The starting design was a 119-residue nanobody, modelled against a bacterial thiamine diphosphokinase with all three of its CDR loops and part of its framework touching the enzyme.

Target sequence: MRALIVGNGEPPSRALFTALQAWSAGLLLCADGGADTVRRFGAEPDVIVGDLDSASQETLDGTPAERHVRVDADNTGTDLNKVLTHAVGLGVTEGVLVGVTGGRTDHTLWNLSLLKIFADRLHVHIADDHCHIHLLRGGTTTRFTAGIGLRLSLSPLDGSTKGVSTTGLRWPLAGDELISGQRDGISNEVVASPVSVQVDGPGDLLLIVQRQSVGEVVAAEIEFLDSE

Starting nanobody: QVQLVESGGGLVQAGGSLRLSCTASGRTSGIKIFAWFRQAPGKEREFLATVKLYKGETYYMDSVKGRFTISRDKGKNTVYLQMDSLKPEDTAVYYCTALDVKNGPAQYWGQGTQVTVSS

A model of the two together, with the target as the first chain:
């Protein structure tokens, strides 16, 4: 089961929201004030999760109280952590987070780490109007189709990521170690499809794919192939 | 605890129709979303359709869109799956699920009902 999960950061464009809603097949979860964004697009949140201090009173009054999951304040993370925990409880196996970048920078950094925190329970990725972001686990090889000339970046999540090897990229890697602040994989380009990214580890890798600036807005610019 | 009971499965010729029903019982006050899944032999369970009880919104996977219709009784804990233009590929065990958003979160599953479509 898929879900679209809307945070209280920079809202998506309507075009992106529509594409992601079509992808999610209709389950719509909101972190607190993210519900205002969803309602502004004419959609109804299925669940609003959080301490409910940033959602407007109009949104709370317009949504049945049984959809409000109030979680008392604690120091264990953002409202998104609580929404993702709720999604797992509802049987969600795949999700896309939107409205989780472009706001407060400290929240954006934490929201990237949620991909790792939930990796064993929920396959989630992050999307905004500029890019979509996927976690590539250490010990895996990921293959995907992509358009020639598509821009993407490979960024170490855990400070460093070892044993990174690629095919189909303009600047290929061959067992390289990527290190935050020293050696990264920023601003690569697809030159052949399918693209392959092998991560031996230790460490996980972020695959950050730039959206095309022309054409129809799509849920994702790449299509993952089975890793049999 | 919530119990879900599916019914209406059976054998049908290709191009035929079936109507499945699912009745929820027990502690149902938090049940706001019903869904249908199916599982063919040797395959993973496949999501098919969802109905939301609050406004009656429905969602379908492309594989069944236009052929299957999910619906519910007014104010009841019963949902239906109308299956038209059935194909041999639709042969599977069909499962009803219910999502409790109030008392959970929790996802409940029925026992399943067999649908067999002969050519």
């Amino acid at each position: 089961m898929r879900a679209l999960i809307v945070g209280n950061g920079e809202p998506p464009s309507r075009a992106l929201f529509t594409a992601l809603q079509a992808w999610s097949a209709g389950l719509l979860l909101c972190a607190d004030g993210g519900a205002d964004t969803v309602r502004r697009f004419g959609a109804e949140p299925d669940v609003i999760v959080g301490d409910l201090d940033s959602a407007s009173q109009e949104t709370l009054d317009g949504t049945p109280a049984e959809r409000h999951v109030r979680v008392d304040a604690d120091n264990t993370g953002t409202d998104l952590n609580k929404v993702l925990t709720h999604a797992v409880g509802l049987g969600v196996t795949e999700g896309v987070l939107v409205g989780v970048t472009g706001g407060r920078t400290d929240h954006t950094l934490w929201n990237l780490s949620l991909l790792k925190i939930f990796a064993d329970r929920l396959h989630v990725h992050i999307a905004d109007d500029h890019c979509h972001i996927h976690l590539l686990r250490g010990g895996t090889t990921t293959r995907f189709t992509a358009g020639i000339g598509l821009r993407l970046s490979l960024s170490p999540l855990d400070g460093s990521t070892k044993g990174v090897s690629t095919t189909g990229l303009r600047w290929p890697l061959a067992g390289d170690e990527l290190i935050s602040g020293q050696r990264d994989g920023i601003s690569n380009e697809v030159v052949a499809s399918p693209v392959s990214v092998q991560v031996d580890g230790p460490g996980d890798l972020l695959l950050i794919v730039q959206r095309q600036s022309v054409g129809e807005v799509v849920a994702a610019e790449i299509e993952f192939l089975d890793s049999e | 605890q919530v119990q879900l009971v599916e019914s209406g499965g059976g054998l049908v010729q290709a191009g035929g129709s079936l109507r499945l029903s699912c009745t929820a019982s027990g502690r149902t006050s938090g049940i706001k979303i019903f869904a249908w899944f199916r599982q063919a032999p040797g395959k993973e369970r496949e999501f098919l359709a969802t109905v939301k009880l609050y406004k009656g919104e429905t969602y379908y996977m492309d594989s069944v869109k236009g052929r299957f219709t999910i619906s519910r009784d007014k104010g009841k804990n019963t949902v239906y799956l109308q299956m038209d233009s059935l194909k041999p590929e639709d042969t599977a065990v069909y499962y009803c699920t219910a999502l409790d958003v109030k008392n959970g979160p929790a996802q409940y599953w029925g026992q399943g009902t067999q649908v067999t479509v002969s050519s």

Every structure and binding outcome here was computed, and none was measured in an experiment. Residues are numbered sequentially along each chain, without an antibody numbering scheme.

One part of the site was acidic. The binder's Lys32, Lys52 and Lys55 formed salt bridges with the target's Glu66, Asp46 and Glu44, respectively. Around them, the binder's Ile33 rested on target Asp46, its Tyr54 on target Pro64 and Arg67, and its Lys102 on target Glu66.

The rest was largely nonpolar. The binder's Phe37 and Leu99 met the target's Met1, while its Phe47 and Tyr59 lay against the target loop around Ala25. Further along CDR3, Val101 touched the target's Val47 and Leu90, and Pro105 sat on a target helix carrying His86, Gly89 and Leu90. Each round applied one binder mutation to the baseline, meaning the best design so far.

## Round 1: Pro105Leu

With Pro105Leu, the binder was predicted to bind the target far less readily. Proline had fitted against the target's His86, Gly89 and Leu90, whereas the leucine variant could not be placed with confidence. A glycine in a helix leaves a shallow surface that a compact ring can approach closely. Leucine is also hydrophobic, but it may have been the wrong shape, and it lacks proline's restraint on the backbone.

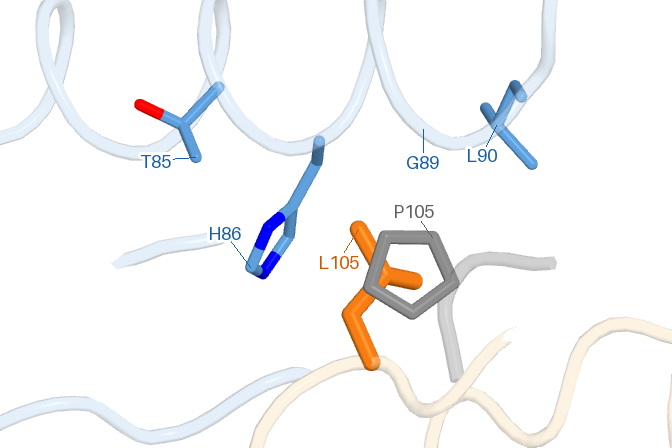
Pro105Leu, with the old side chain in gray, the new one in orange, and the target's Thr85, His86, Gly89 and Leu90 in blue. In every panel, a dashed line is a polar contact in that particular model; some don't hold up in repeat predictions, and the text doesn't count them.

## Round 2: Pro105Thr

Pro105Thr underperformed the baseline in predicted binding. The drop was less severe than with leucine, although again no reliable pose emerged. Threonine is nearer to proline in size, which may have softened the loss, but neither replacement could reproduce the ring that lay on the target helix. Pro105 stayed.

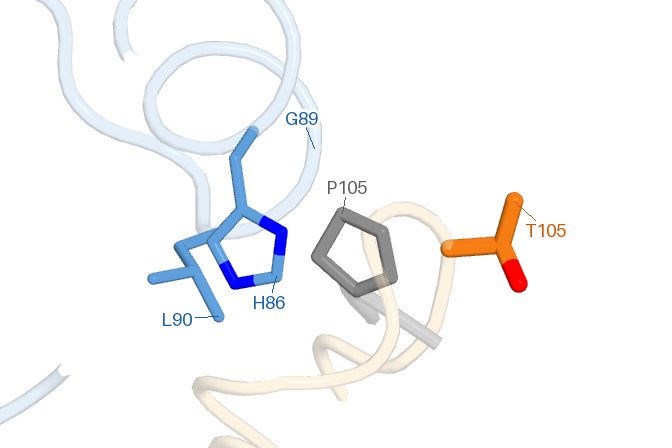
Pro105Thr laid onto the earlier design's pose, beside the target's His86, Gly89 and Leu90.

## Round 3: Ala106Val

Given Ala106Val, the binder was expected to bind much worse. Alanine had only grazed the target's Gly89 and Leu90, and the variant had no trustworthy pose, so the contacts did not explain a loss this large. One possibility is that branched valine crowded the helix or distorted the loop next to the binder's Pro105.

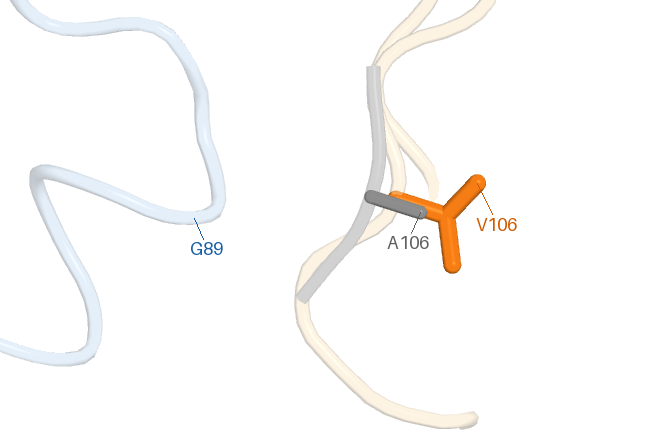
Ala106Val next to the target's Gly89.

## Round 4: Leu99Asn

Leu99Asn was a large regression from the baseline in modelled binding. Leucine had made a hydrophobic contact with the target's Met1, and with asparagine the binder's position became uncertain. Asparagine's amide needs hydrogen-bond partners, which a methionine side chain supplies poorly, so burying it there was probably costly. The starting design remained the baseline.

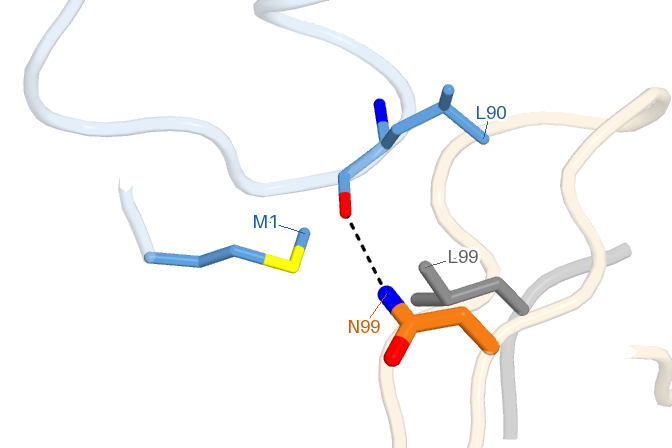
Leu99Asn with the target's Met1 and Leu90.

## Round 5: Asn103Pro

The binder carrying Asn103Pro outperformed the baseline in predicted binding. Asparagine had made no lasting contact with the target, while proline settled against Val69 on a target strand. Exchanging a polar amide for a nonpolar ring plausibly gave this part of CDR3 a better match to the valine. The mutation was carried forward.

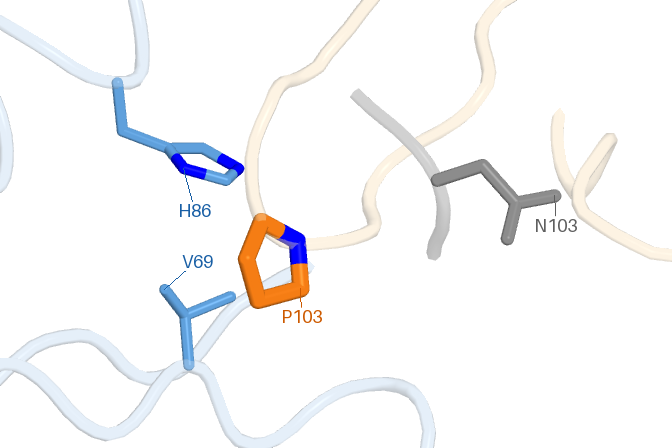
Asn103Pro near the target's Val69 and His86, with the old binder laid onto the new pose.

## Round 6: Lys102Glu

With Lys102Glu added, the binder was computed to engage the target much less readily. In the new baseline, Lys102 only brushed the target's Val69 and His86, so there was little direct contact to lose. The glutamate variant gave no dependable pose. Repulsion is a reasonable guess, since this position had lain against the target's negatively charged Glu66 in the starting design.

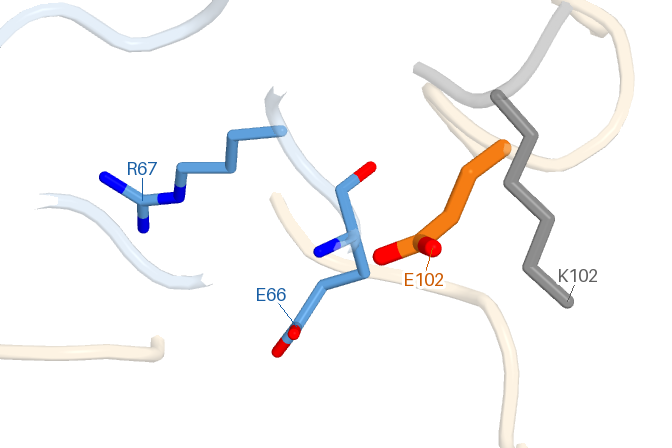
Lys102Glu with the target's Glu66 and Arg67.

## Round 7: Lys102Gly

Lys102Gly beat the baseline in modelled binding. Like lysine, glycine made only glancing contact with the target's Val69 and His86. Elsewhere, the binder's Val101 lost its packing against target Val47, and its Pro103 eased away from target Val69, so the contacts did not account for the gain.

Glycine may have let the loop turn more comfortably just ahead of the proline. The result also suggested that glutamate's problem had been what it introduced, because the lysine itself was dispensable. The baseline became Lys102Gly + Asn103Pro.

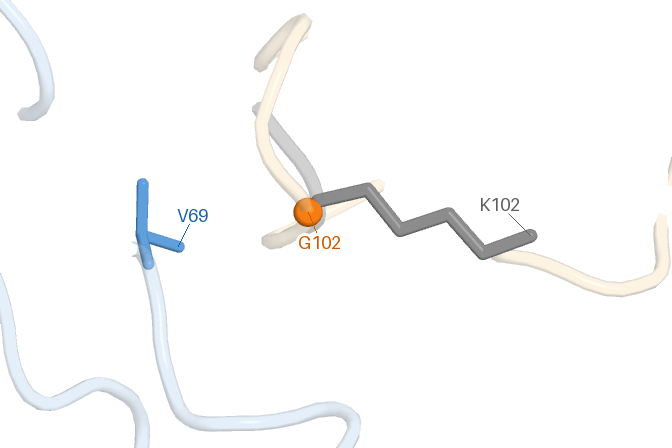
Lys102Gly beside the target's Val69.

## Round 8: Pro103Tyr

Given Pro103Tyr, the binder was expected to bind about the same. Proline by now only skimmed the target's Val69, whereas tyrosine lay against it and formed a hydrogen bond to the backbone of target Arg70. Those additions may have been offset by the cost of ordering a larger side chain and a freer backbone. A richer set of contacts did not make a better design, and Pro103 was retained.

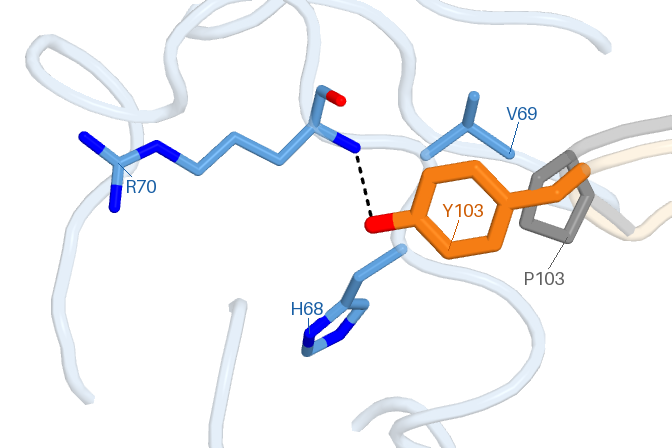
Pro103Tyr alongside the target's His68, Val69 and Arg70.

## Round 9: Val101Tyr

Val101Tyr marked a steep fall from the baseline in predicted binding. Val101 had been making a backbone hydrogen bond to the target's His86, and the tyrosine variant could not be positioned reliably. Tyrosine has the same backbone atoms, so the likelier trouble was its bulky ring, which may have pushed the loop off the surface. Valine stayed.

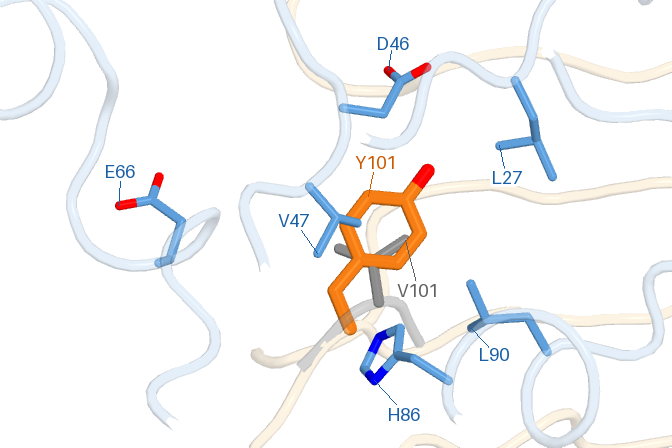
Val101Tyr among the target's Leu27, Asp46, Val47, Glu66, His86 and Leu90.

## Round 10: Tyr54Phe

The binder carrying Tyr54Phe roughly matched the baseline in computed binding. This CDR2 tyrosine had leaned on the target's Arg67. Phenylalanine kept that contact and added target Pro64, while the binder's Val101 regained its contact with target Val47. The aromatic ring seemed to do the work in this setting, with little need for the hydroxyl. Without a clear gain, the baseline kept Tyr54.

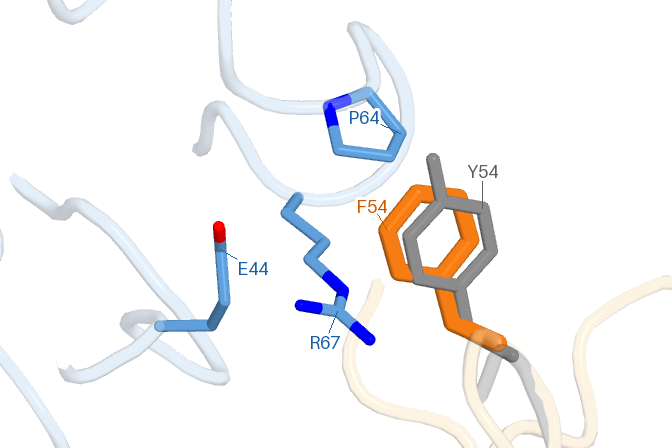
Tyr54Phe with the target's Glu44, Pro64 and Arg67.

## Round 11: Lys52Asn

With Lys52Asn, the binder was predicted to bind far less readily. Lysine had nestled against the target's Gly26 and Asp46, forming a hydrogen bond to the backbone of the first and a salt bridge with the second. No convincing pose was found for the variant. Asparagine is short and neutral, so it probably could not tie into both target loops as lysine had.

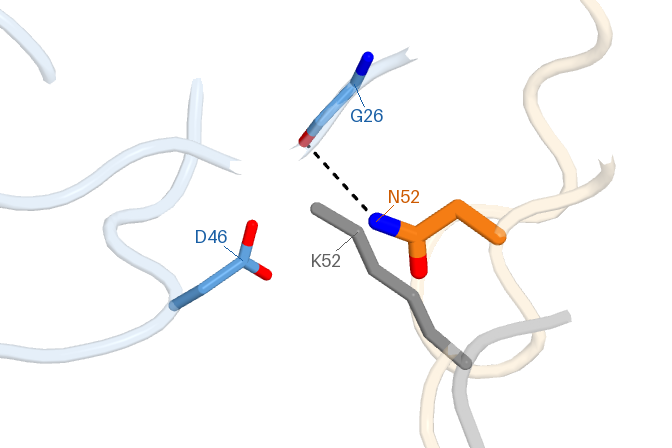
Lys52Asn with the target's Gly26 and Asp46.

## Round 12: Leu99Asn

Assessed again, now on top of Lys102Gly + Asn103Pro, Leu99Asn fell far short of the baseline in modelled binding. Here leucine had been touching the target's Leu90 as well as Met1, and its replacement once more left the pose uncertain. Seeing the same loss in two versions of CDR3 strengthened the inference that this position needed a hydrophobic side chain.

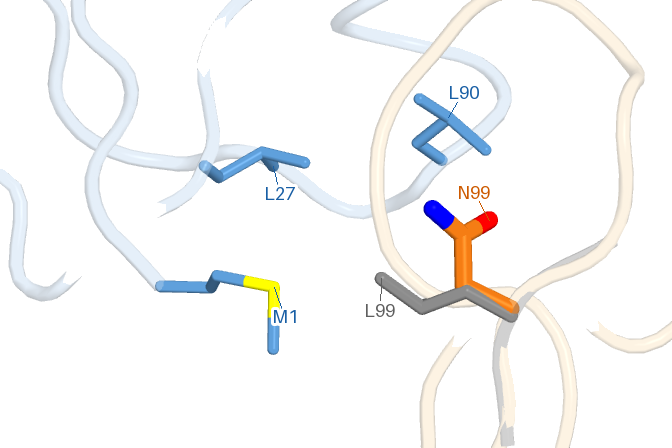
Leu99Asn laid onto the earlier design's pose, with the target's Met1, Leu27 and Leu90.

## Round 13: Lys52Tyr

Given Lys52Tyr, the binder was expected to bind much worse. The mutation removed the lysine that linked the target's Gly26 and Asp46, and the complex could no longer be modelled with confidence. Tyrosine has more reach than asparagine, and both can donate a hydrogen bond, but neither is positively charged. That pointed to the salt bridge as a likely requirement, and Lys52 stayed.

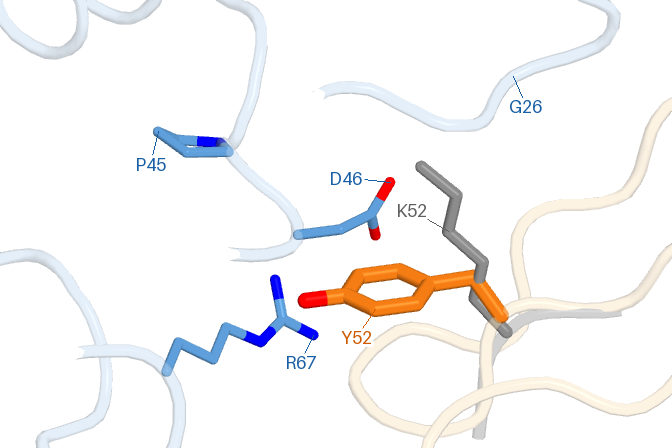
Lys52Tyr laid onto the earlier design's pose, with the target's Gly26, Pro45, Asp46 and Arg67.

## Round 14: Lys55Asn

Lys55Asn was an improvement on the baseline in predicted binding. Lysine's salt bridge with the target's Glu44 gave way to a hydrogen bond with the same residue. In addition, the binder's Tyr54 gained a hydrogen bond to target Asp46, and its Val101 came to rest on target Arg67. The shorter side chain may have let the loops seat better while still giving the glutamate a polar partner. The mutation was kept.

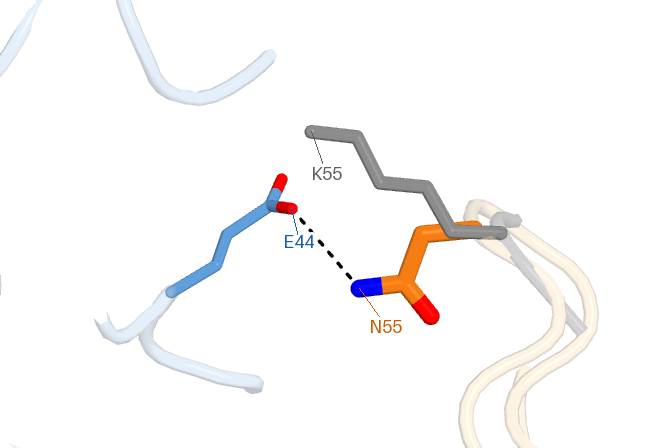
Lys55Asn beside the target's Glu44.

## The best design and what the target favored

The highest-ranked variant in the series was Lys55Asn + Lys102Gly + Asn103Pro. It was predicted to bind far better than the starting design, with moderate confidence in its modelled interface.

Final nanobody: QVQLVESGGGLVQAGGSLRLSCTASGRTSGIKIFAWFRQAPGKEREFLATVKLYNGETYYMDSVKGRFTISRDKGKNTVYLQMDSLKPEDTAVYYCTALDVGPGPAQYWGQGTQVTVSS

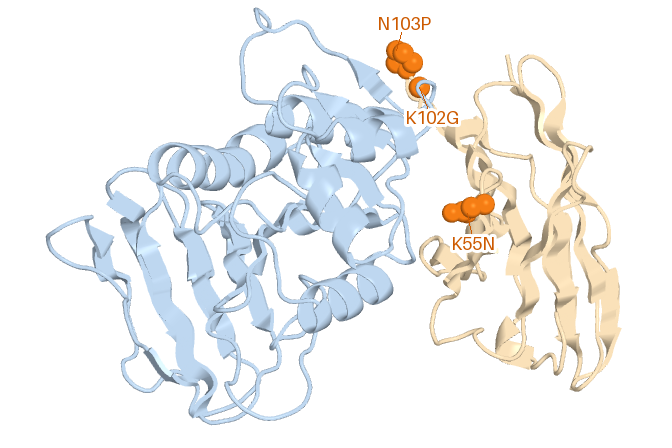
The whole final complex, with the target in pale blue, the binder in pale orange, and the side chains that differ from the start as orange spheres.

On the acidic part of the site, the predictions favored lysine at binder position 52, facing target Asp46, but neutral asparagine at 55, facing target Glu44. Each salt bridge therefore had to be judged separately. Either aromatic ring served at binder position 54, though phenylalanine was tried only before Tyr54 gained its hydrogen bond. The binder's Lys32, Ile33, Phe37, Phe47, Tyr59 and Gln107 also touched the target in the final model, but their preferences went untested.

In CDR3, the predictions favored hydrophobic Leu99 against the target's Met1, Leu27 and Leu90, a compact valine at 101, and Pro105 followed by small Ala106 along the target helix. Between these, the loop did best with glycine at 102 and proline or tyrosine at 103. The binder changes they argued against were a neutral residue at 52, a polar one at 99, a negative charge at 102, extra bulk at 101 or 106, and the loss of proline at 105.